The target is a HEPN domain-containing protein from Sulfolobaceae.

Target sequence: MSGNRVRLLKKRALRFLDEAKRDLNEGYYDIGAFHVEQALQLYVKAVIFELFGKEYEGHGIRELISYLSKLLKENAYEDLAKKINELIAEYRQQLIAIEDAYIDSRYESIEYESEDLKPLIEVTEIIVKFLEEVVKIVKLG

Starting nanobody, numbered sequentially along the chain: EVQLVESGGGLVQAGESLRLSCAASGSTPGIASMGWYRQPPGKQREGVAAILLGIYPKYAESVKGRFAISKANAKNTVYLQMNSLRPEDTAVYYCKVEYALREYWGQGTQVTVSS

In silico complex, binder last:
């Protein structure tokens, strides 16, 4: 049952990512950024649950990823935790922008352009693929 | 945008060694997973070895102890050292790189092991 729920959550996250790519092509950059935020938030939550059976109740993307890093370190995967922390540091500005897209889409009238959305999609694809590999590694060992 | 070039294949006798190389064009992130697949004659492509996220080697059971994967980050190149080769290792060997929800494949290099 938990495996089926994880697969469903990951499927939904990837659907949001596909929607963001469609939004980019159609010029809906603010909505696309919102879909990116939803994709990444849901995917990270799914991975935390899959690996550790835990749920994180915070809303920030960087908080979620940092929580996953902490759990990995506590479970003897310090090298993976270090790589996650490096990803957070490398993509800090894009992750902040992803977090802001949730607030901006609901409460602000800020106009987005393609140059705002493209990097967010790219970072999300990098992080989602990275997390796919983390899951493979943790389940191997 | 990423092109992969395999080299080092050839014809060898059983028990001998070969070293395959896969050079990636352009920059690949250090977190890319890189590895090798092979397609034996008349069979489906199968995984051989990979370095997951640049740090975790993984091997197919049939090659453990005989094959070793390594990466030279400065050259953007992954290697497969194949020792104690057997006729059943005969296959086209393909390099694969994965990152950012994309995968890239080389054109393949033939390895033939005669008895």
């Amino acid at each position: 049952m938990s495996g089926n729920r994880v697969r469903l959550l990951k499927k939904r996250a990837l659907r949001f990512l596909d929607e963001a790519k469609r939004d980019l092509n159609e010029g809906y950059y603010d909505i696309g950024a919102f879909h990116v935020e939803q994709a990444l938030q849901l995917y990270v939550k799914a991975v935390i649950f899959e690996l550790f059976g835990k749920e994180y109740e915070g809303h920030g993307i960087r908080e979620l990823i940092s929580y996953l890093s902490k759990l990995l370190k506590e479970n003897a995967y310090e090298d993976l935790a270090k790589k996650i922390n490096e990803l957070i540091a490398e993509y800090r500005q894009q992750l902040i922008a992803i977090e802001d897209a949730y607030i901006d889409s609901r409460y602000e009238s800020i106009e987005y352009e393609s140059e705002d959305l493209k990097p967010l999609i790219e970072v999300t694809e990098i992080i989602v693929k990275f997390l796919e590999e983390v899951v493979k590694i943790v389940k191997l060992g | 945008e990423v092109q992969l070039v395999e080299s080092g294949g050839g014809l060898v006798q059983a028990g001998e060694s070969l070293r395959l190389s896969c050079a990636a064009s352009g920059s690949t992130p250090g977190i890319a997973s890189m590895g090798w697949y092979r397609q034996p004659p008349g069979k489906q492509r199968e995984g051989v070895a990979a370095i997951l996220l640049g740090i975790y080697p993984k091997y197919a059971e049939s090659v453990k102890g005989r094959f070793a994967i390594s990466k030279a980050n400065a050259k953007n190149t992954v290697y497969l050292q194949m020792n104690s080769l057997r006729p059943e290792d005969t296959a086209v060997y393909y390099c694969k790189v994965e990152y950012a929800l994309r995968e890239y494949w080389g054109q393949g290099t033939q390895v033939t092991v005669s008895s």

All structures and outcomes described here came from a predictive model, and none was measured experimentally.

The first step was Tyr56→Glu in the nanobody's CDR2. The tyrosine hydrogen-bonded to the target's Asp79 and lay against Asp79, Leu80 and Ile137. Predicted affinity was much lower, and the starting design remained the parent. The variant could not be placed with confidence. Glutamate probably gave up the ring's nonpolar contact while bringing a negative charge near Asp79.

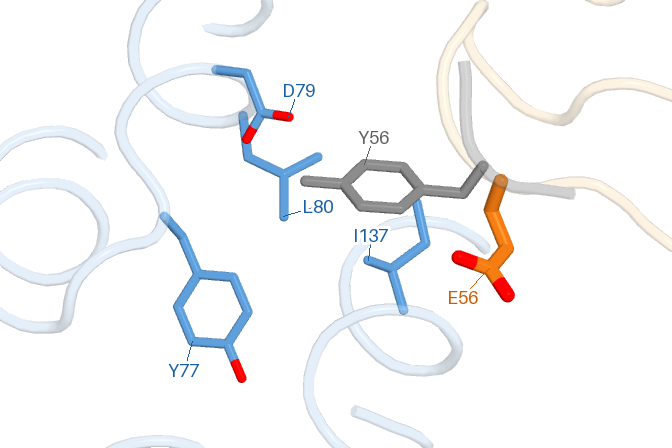
Tyr56→Glu near the target's Asp79, Leu80 and Ile137, with the old side chain in gray, the new one in orange and target residues in blue. Each close-up shows one of several predicted models, with close polar atoms joined by dashes; only those that persist from model to model count as bonds in the text.

The next step, Tyr56→Trp, replaced the same ring beside the target's Asp79, Leu80 and Ile137. This was computed to be highly unfavorable. No reliable pose emerged, but tryptophan is bulkier and lacks tyrosine's hydroxyl, so aromatic character alone seemed insufficient here.

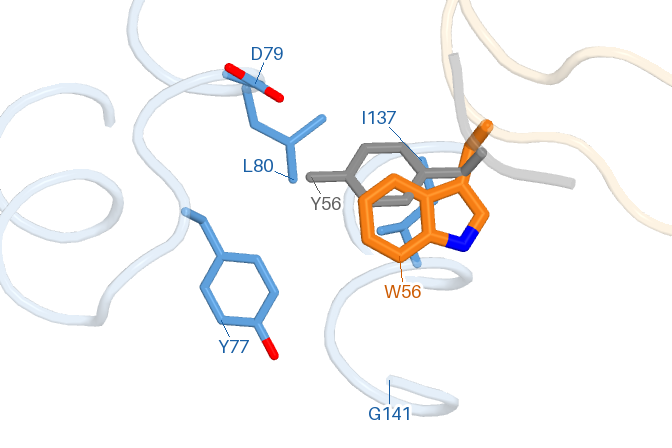
Tyr56→Trp with the target's Tyr77, Asp79, Leu80 and Ile137.

Ser33→Arg, Ile55→Thr, Tyr99→Gln and Leu101→Gln were then made together. In CDR1, Ser33 hydrogen-bonded to the target's Glu133, and in CDR2, Ile55 rested on Asp79 and Lys83. In CDR3, Tyr99 grazed the target's Lys129, while Leu101 lay against Glu125, Val128 and Lys129. By the model, the variant was far less likely to bind. Its position was uncertain and no one substitution could be blamed, although making two packed hydrophobic residues polar was a plausible cost.

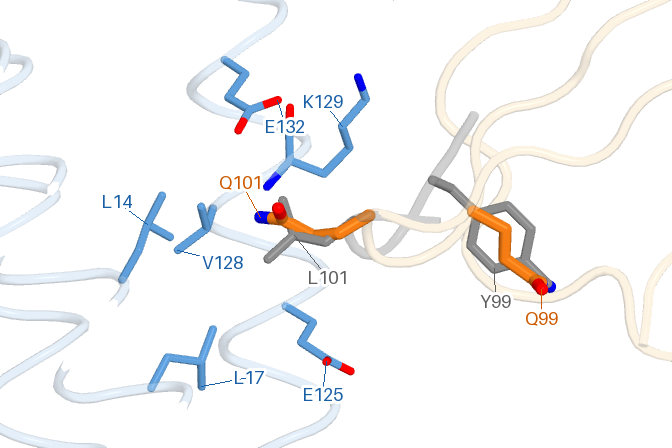
Leu101→Gln and Tyr99→Gln, laid onto the parent's pose, with the target's Glu125, Val128 and Lys129.

Pro29→Arg changed a CDR1 residue that had no consistent contact with the target. Predicted affinity was higher, and this variant became the parent. Arg29 formed a salt bridge with the target's Glu90, the likeliest source of the gain, though removing proline may also have freed the loop. Other contacts adjusted too. The binder's Leu53 backbone gained a hydrogen bond to the target's Lys83, and Tyr99 gained one to Glu122, while Ile31 left Phe130 and Ser33 lost its bond to Glu133.

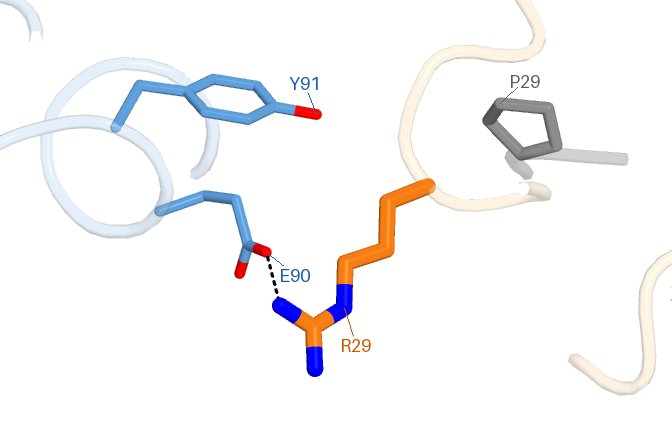
Pro29→Arg beside the target's Glu90 and Tyr91.

Ala32→Leu enlarged a CDR1 side chain that only brushed the target's Lys129 and Glu133. The substitution was predicted to be severely damaging. Leucine did pack against Lys129, Phe130 and Glu133, and the binder's Ala100 also reached Lys129. However, the binder's Glu98 lost both its salt bridge and its packing with that lysine, and the Leu53 backbone bond to Lys83 disappeared. The added bulk seemed to displace interactions worth more than those it made.

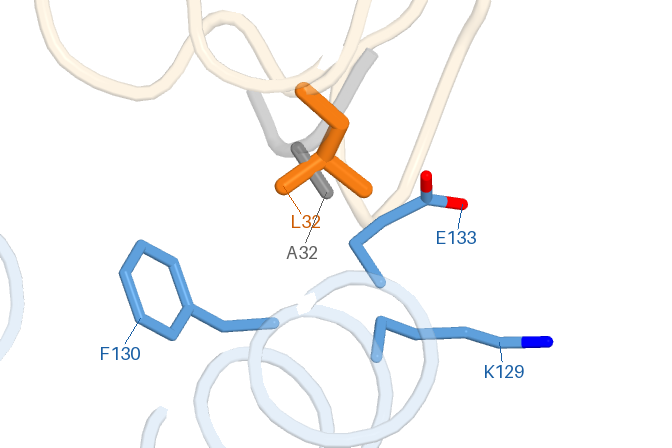
Ala32→Leu with the target's Lys129, Phe130 and Glu133.

In CDR3, Tyr99→Arg replaced the residue that now hydrogen-bonded to the target's Glu122. This was computed to be favorable, and Arg99 was carried forward along with Arg29. The hydrogen bond became a salt bridge to the same glutamate. Arginine can donate hydrogen bonds and also complement a carboxylate's charge, which probably made it the better partner.

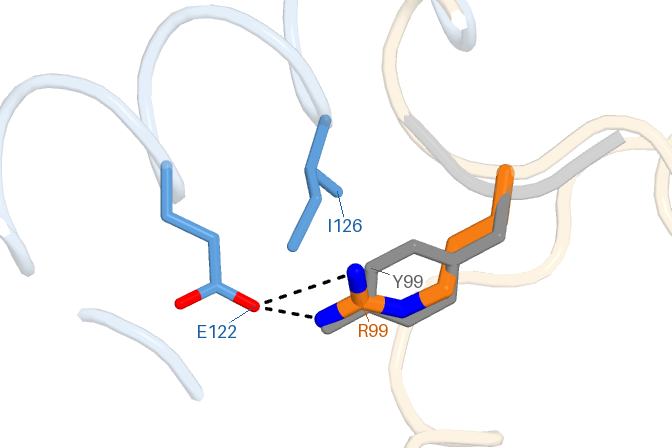
Tyr99→Arg with the target's Glu122 and Ile126.

The following step combined Arg29→Lys, Gly30→Tyr, Ile55→Arg and Arg99→Asn. Arg29 lay against the target's Glu90 and Tyr91, with a salt bridge to the former, and Gly30 barely reached Tyr91 and Ile126. Ile55 rested on the target's Asp79 and Lys83, and Arg99 paired with Glu122. Predicted affinity fell sharply, and the model found no dependable pose. Asparagine could not keep the salt bridge, and Arg55 may have been repelled by Lys83, but the individual effects could not be separated.

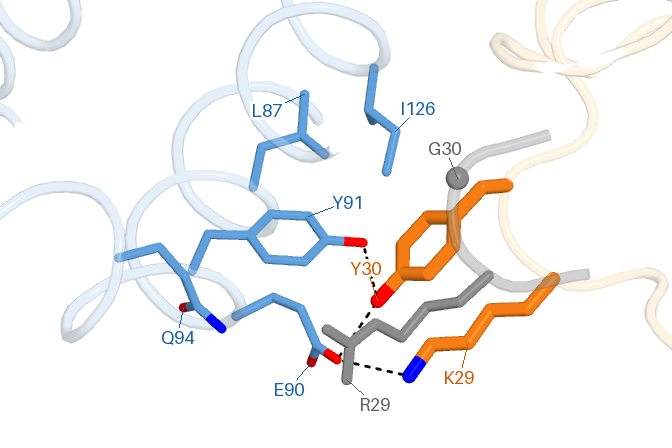
Gly30→Tyr and Arg29→Lys near the target's Leu87, Glu90, Tyr91 and Ile126.

Leu53→Phe, Glu98→Thr, Ala100→Tyr and Leu101→Ile came next. Leu53, in CDR2, sat on the target's Phe130, Glu133, Val134 and Ile137. Glu98 formed a salt bridge with the target's Lys129, despite lying near the like-charged Glu133. Ala100 touched the target's Glu125 and Ile126, and Leu101 covered Glu125, Val128 and Lys129. The combination was computed to be strongly unfavorable. With no trustworthy pose the cause stayed open, but it removed a charge pair and put large rings where smaller side chains already fitted.

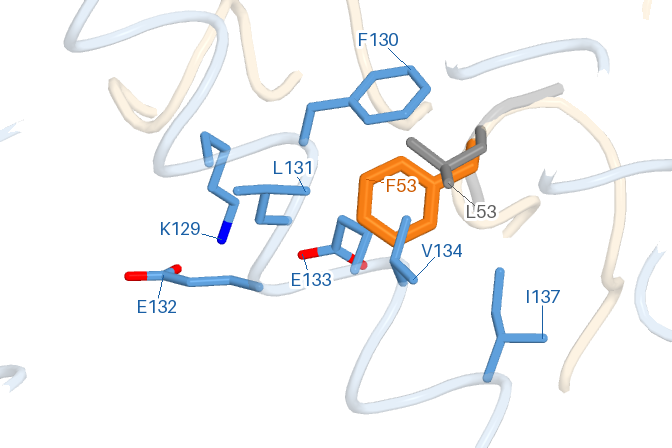
Leu53→Phe, laid onto the parent's pose, with the target's Phe130, Glu133, Val134 and Ile137.

Pro57→Thr altered a CDR2 position with no lasting target contact. It was predicted to be tolerated, with no clear gain, so the parent kept its proline. Threonine made no steady contact either. The neighboring Ile55 picked up the target's Leu80, and Tyr56 picked up Leu140, but these additions did not translate into an advantage.

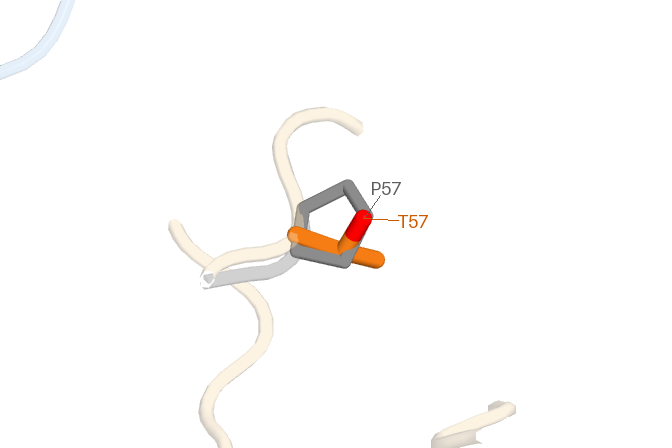
Pro57→Thr, with no target residue close enough to be drawn.

Leu101→Lys introduced a charge where leucine lay on the target's Glu125, Val128 and Lys129. The model made this variant much less likely to bind. Lysine kept contact with Glu125, but lost Val128 and Lys129 and came close to the target's Lys21. Lost nonpolar packing, compounded by repulsion between the positive charges, was the likely explanation.

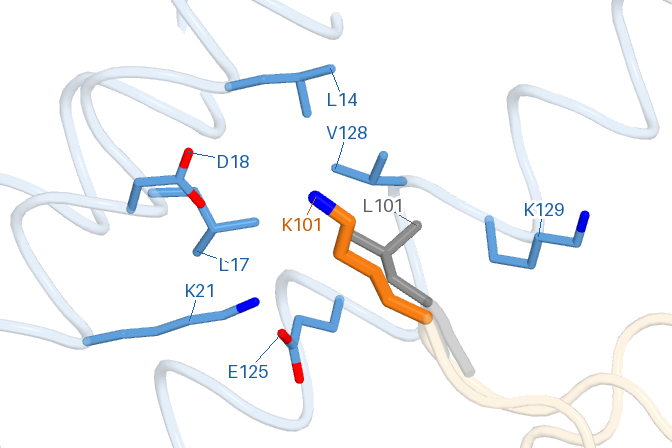
Leu101→Lys among the target's Lys21, Glu125, Val128 and Lys129.

Tyr56→Lys returned to the CDR2 tyrosine, which in the current parent packed only against the target's Ile137. Predicted affinity was far lower. Lysine found no stable partner, and the nanobody shifted on the target. Together with the glutamate and tryptophan results, this suggested that tyrosine helped hold these designs in position.

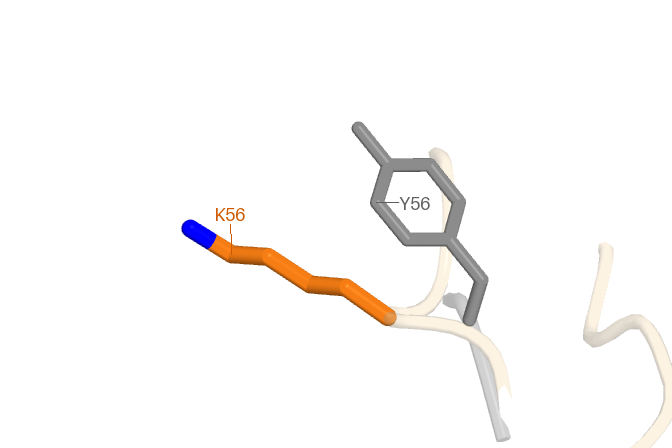
Tyr56→Lys, with the parent laid onto the variant's pose and no target residue close enough to be drawn.

The next step brought together Gly30→Phe, Ser33→Glu, Tyr56→Lys and Lys58→Ile. Gly30 made only glancing contact with the target's Tyr91 and Ile126, as did Ser33 with Glu133. Tyr56 lay on the target's Ile137, and Lys58 had no regular partner. The set was predicted to be advantageous, and all four substitutions passed into the new parent.

Phe30 settled against the target's Glu86, Leu87, Glu90, Tyr91 and Phe130. Glu33 formed a salt bridge with the target's Lys136, although it also pressed against the like-charged Glu133. Lys56 now lay along the target's Ile137 and Leu140, and Ile58 grazed Leu140. The binder's Leu52 also gained packing on Lys136, and Leu53 on Lys83. Filling a largely hydrophobic patch with a ring and adding a charge pair were both plausible benefits, but neither was tested separately. Since Lys56 alone had been computed to be damaging, its effect appeared to depend on the accompanying substitutions.

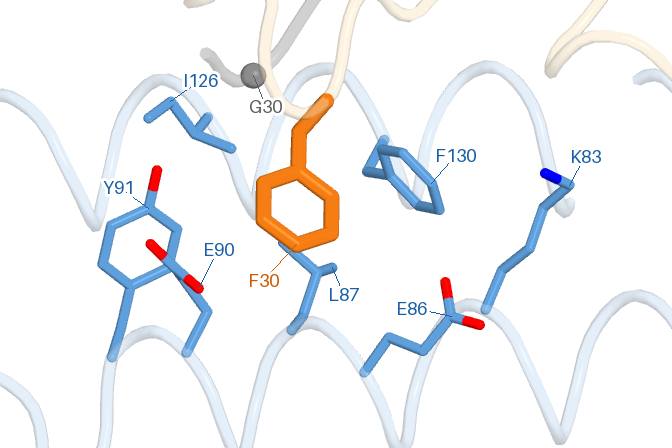
Gly30→Phe with the target's Glu86, Leu87, Glu90, Tyr91 and Phe130.

Leu53→Gly removed a side chain that lay among the target's Lys83, Phe130, Glu133, Val134 and Ile137, at a residue whose backbone hydrogen-bonded to Lys83. The computed effect was very unfavorable. Glycine only skimmed that surface, and the hydrogen bond was gone. The binder's Ala32 gained contact with the target's Glu133, and Arg99 with Ile126, but these apparently could not make up for leaving a hydrophobic site empty.

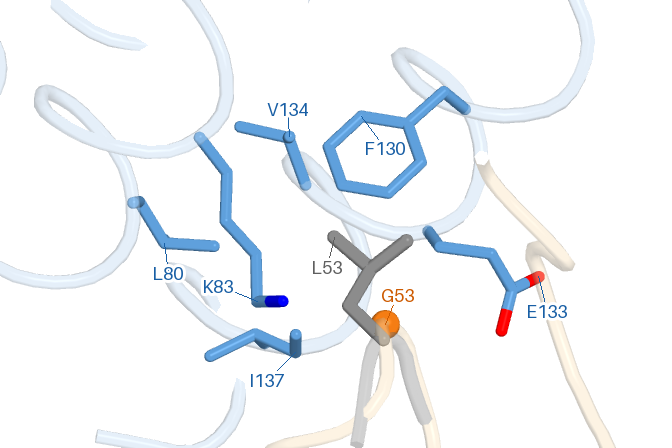
Leu53→Gly with the target's Lys83, Phe130, Glu133, Val134 and Ile137.

Leu101→Asp placed a negative charge at the CDR3 position that covered the target's Glu125, Val128 and Lys129. Predicted affinity was lower, though the drop was smaller than lysine had caused in the earlier parent. Aspartate formed a salt bridge with the target's Lys21, but sat against the like-charged Glu125 and lost Val128 and Lys129. The binder's Leu53 also lost its packing on Lys83. Either charge at position 101 thus met a repelling neighbor and gave up packing, which probably explains why the model preferred leucine.

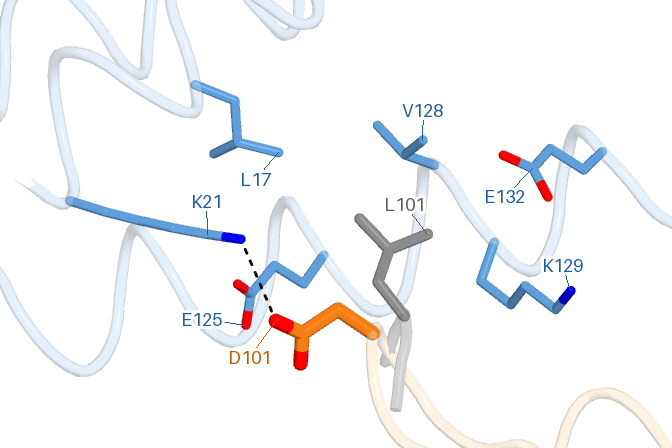
Leu101→Asp among the target's Lys21, Glu125, Val128 and Lys129.

Leu53→Ile exchanged the leucine nestled among the target's Lys83, Phe130, Glu133, Val134 and Ile137 for its isomer. By the model, binding became far less likely, and no pose could be assigned with confidence. Size and hydrophobicity were essentially unchanged, so shape was the probable cause. Isoleucine branches next to the backbone, which may have hindered its reach into the site or strained the loop.

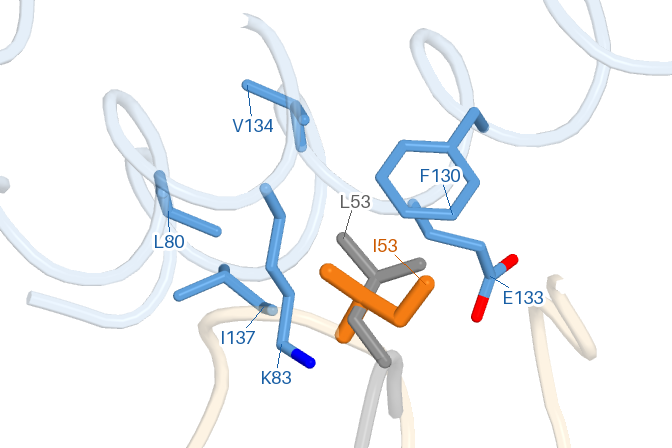
Leu53→Ile, laid onto the parent's pose, with the target's Lys83, Phe130, Val134 and Ile137.

Phe30→Glu, Leu52→Lys, Glu98→Asp and Leu101→Glu formed the next step. Phe30 occupied the patch around the target's Leu87, Tyr91 and Phe130, and Leu52 lay on Lys136 and Ile137. Glu98 paired with the target's Lys129, and Leu101 covered Glu125, Val128 and Lys129. The set was predicted to be heavily damaging, and the model could not settle on a complex. Three hydrophobic residues had become charged, each near a target residue of the same sign, and the shorter Asp98 may have struggled to reach Lys129. Any of these could have contributed.

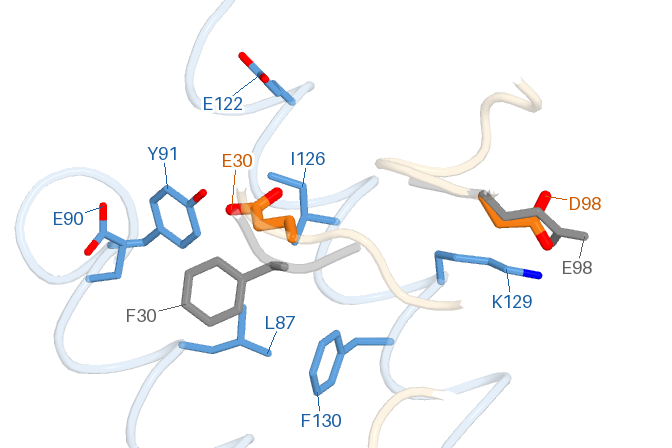
Phe30→Glu and Glu98→Asp, laid onto the parent's pose, with the target's Leu87, Glu90, Tyr91, Lys129 and Phe130.

Another step joined Arg29→His, Leu53→Asp, Glu98→Trp and Arg99→Lys. Arg29, Glu98 and Arg99 held salt bridges to the target's Glu90, Lys129 and Glu122, respectively, while Leu53 filled the site by Phe130, Val134 and Ile137. The result was much lower predicted affinity, with no credible pose. Burying aspartate in a hydrophobic site beside the target's Glu133 was probably costly, but three salt-bridging residues changed at the same time.

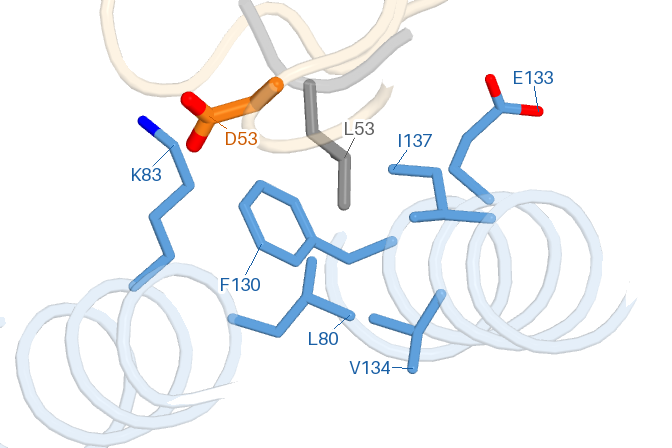
Leu53→Asp, laid onto the parent's pose, with the target's Phe130, Glu133, Val134 and Ile137.

Leu53→Met put an unbranched side chain in place of the leucine touching the target's Lys83, Phe130, Glu133, Val134 and Ile137. Predicted affinity was about the same, and the parent retained leucine. Methionine kept that packing and extended it to the target's Leu80, but the backbone hydrogen bond to Lys83 was absent. The binder's Phe30 also gained the target's Ile126, and Ala32 gained Phe130. A flexible hydrophobic chain seemed able to fit where isoleucine could not, with gains and losses roughly balancing.

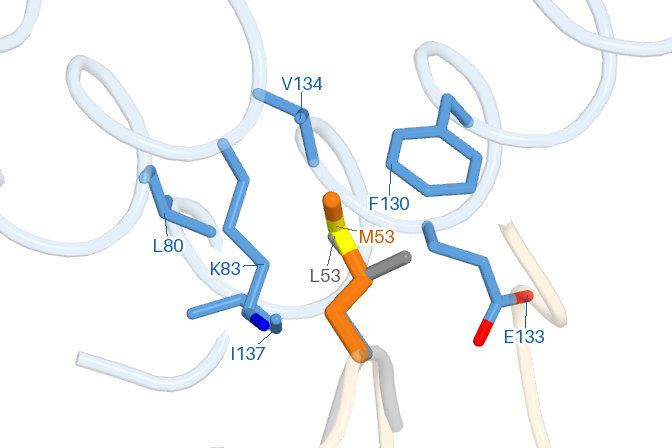
Leu53→Met with the target's Leu80, Lys83, Phe130, Val134 and Ile137.

The best design overall therefore carried Pro29→Arg, Gly30→Phe, Ser33→Glu, Tyr56→Lys, Lys58→Ile and Tyr99→Arg. Its predicted affinity was much higher than that of the starting nanobody, and its interface was modelled with confidence.

Final sequence: EVQLVESGGGLVQAGESLRLSCAASGSTRFIAEMGWYRQPPGKQREGVAAILLGIKPIYAESVKGRFAISKANAKNTVYLQMNSLRPEDTAVYYCKVERALREYWGQGTQVTVSS

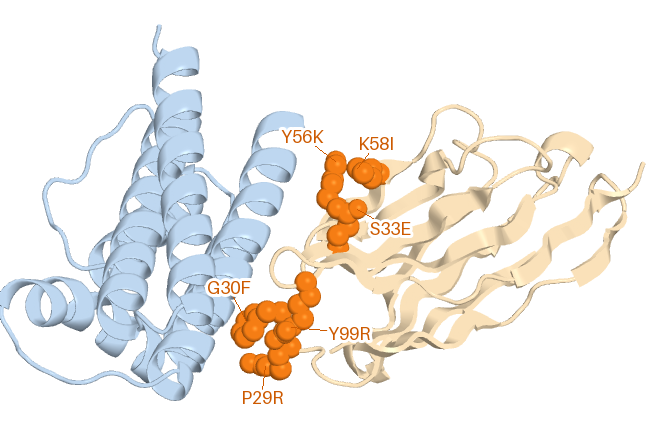
The final complex, with the target in pale blue, the nanobody in pale orange and the side chains that differ from the start as orange spheres.

On this helical face of the target, the predictions favored well-fitted hydrophobic side chains surrounded by complementary charges. Binder position 53 needed leucine or methionine against the target's Phe130, Val134 and Ile137, and position 101 did best with leucine over Val128 and Lys129. Leu52 and Ile55 supplied further packing. Among the charges, the model favored Arg29 facing the target's Glu90 and Arg99 facing Glu122, with Glu98 kept beside Lys129. Phe30 on the target's Leu87, Tyr91 and Phe130, and Glu33 beside Lys136, were supported only as part of a group that included Lys56 and Ile58. Outside that group, tyrosine was the preferred residue at position 56.

The predictions argued against glycine or isoleucine at binder position 53, a charge of either sign at 101, and leucine's bulk in place of Ala32. More generally, they disfavored any new contact that came at the expense of established hydrophobic packing or an existing salt bridge.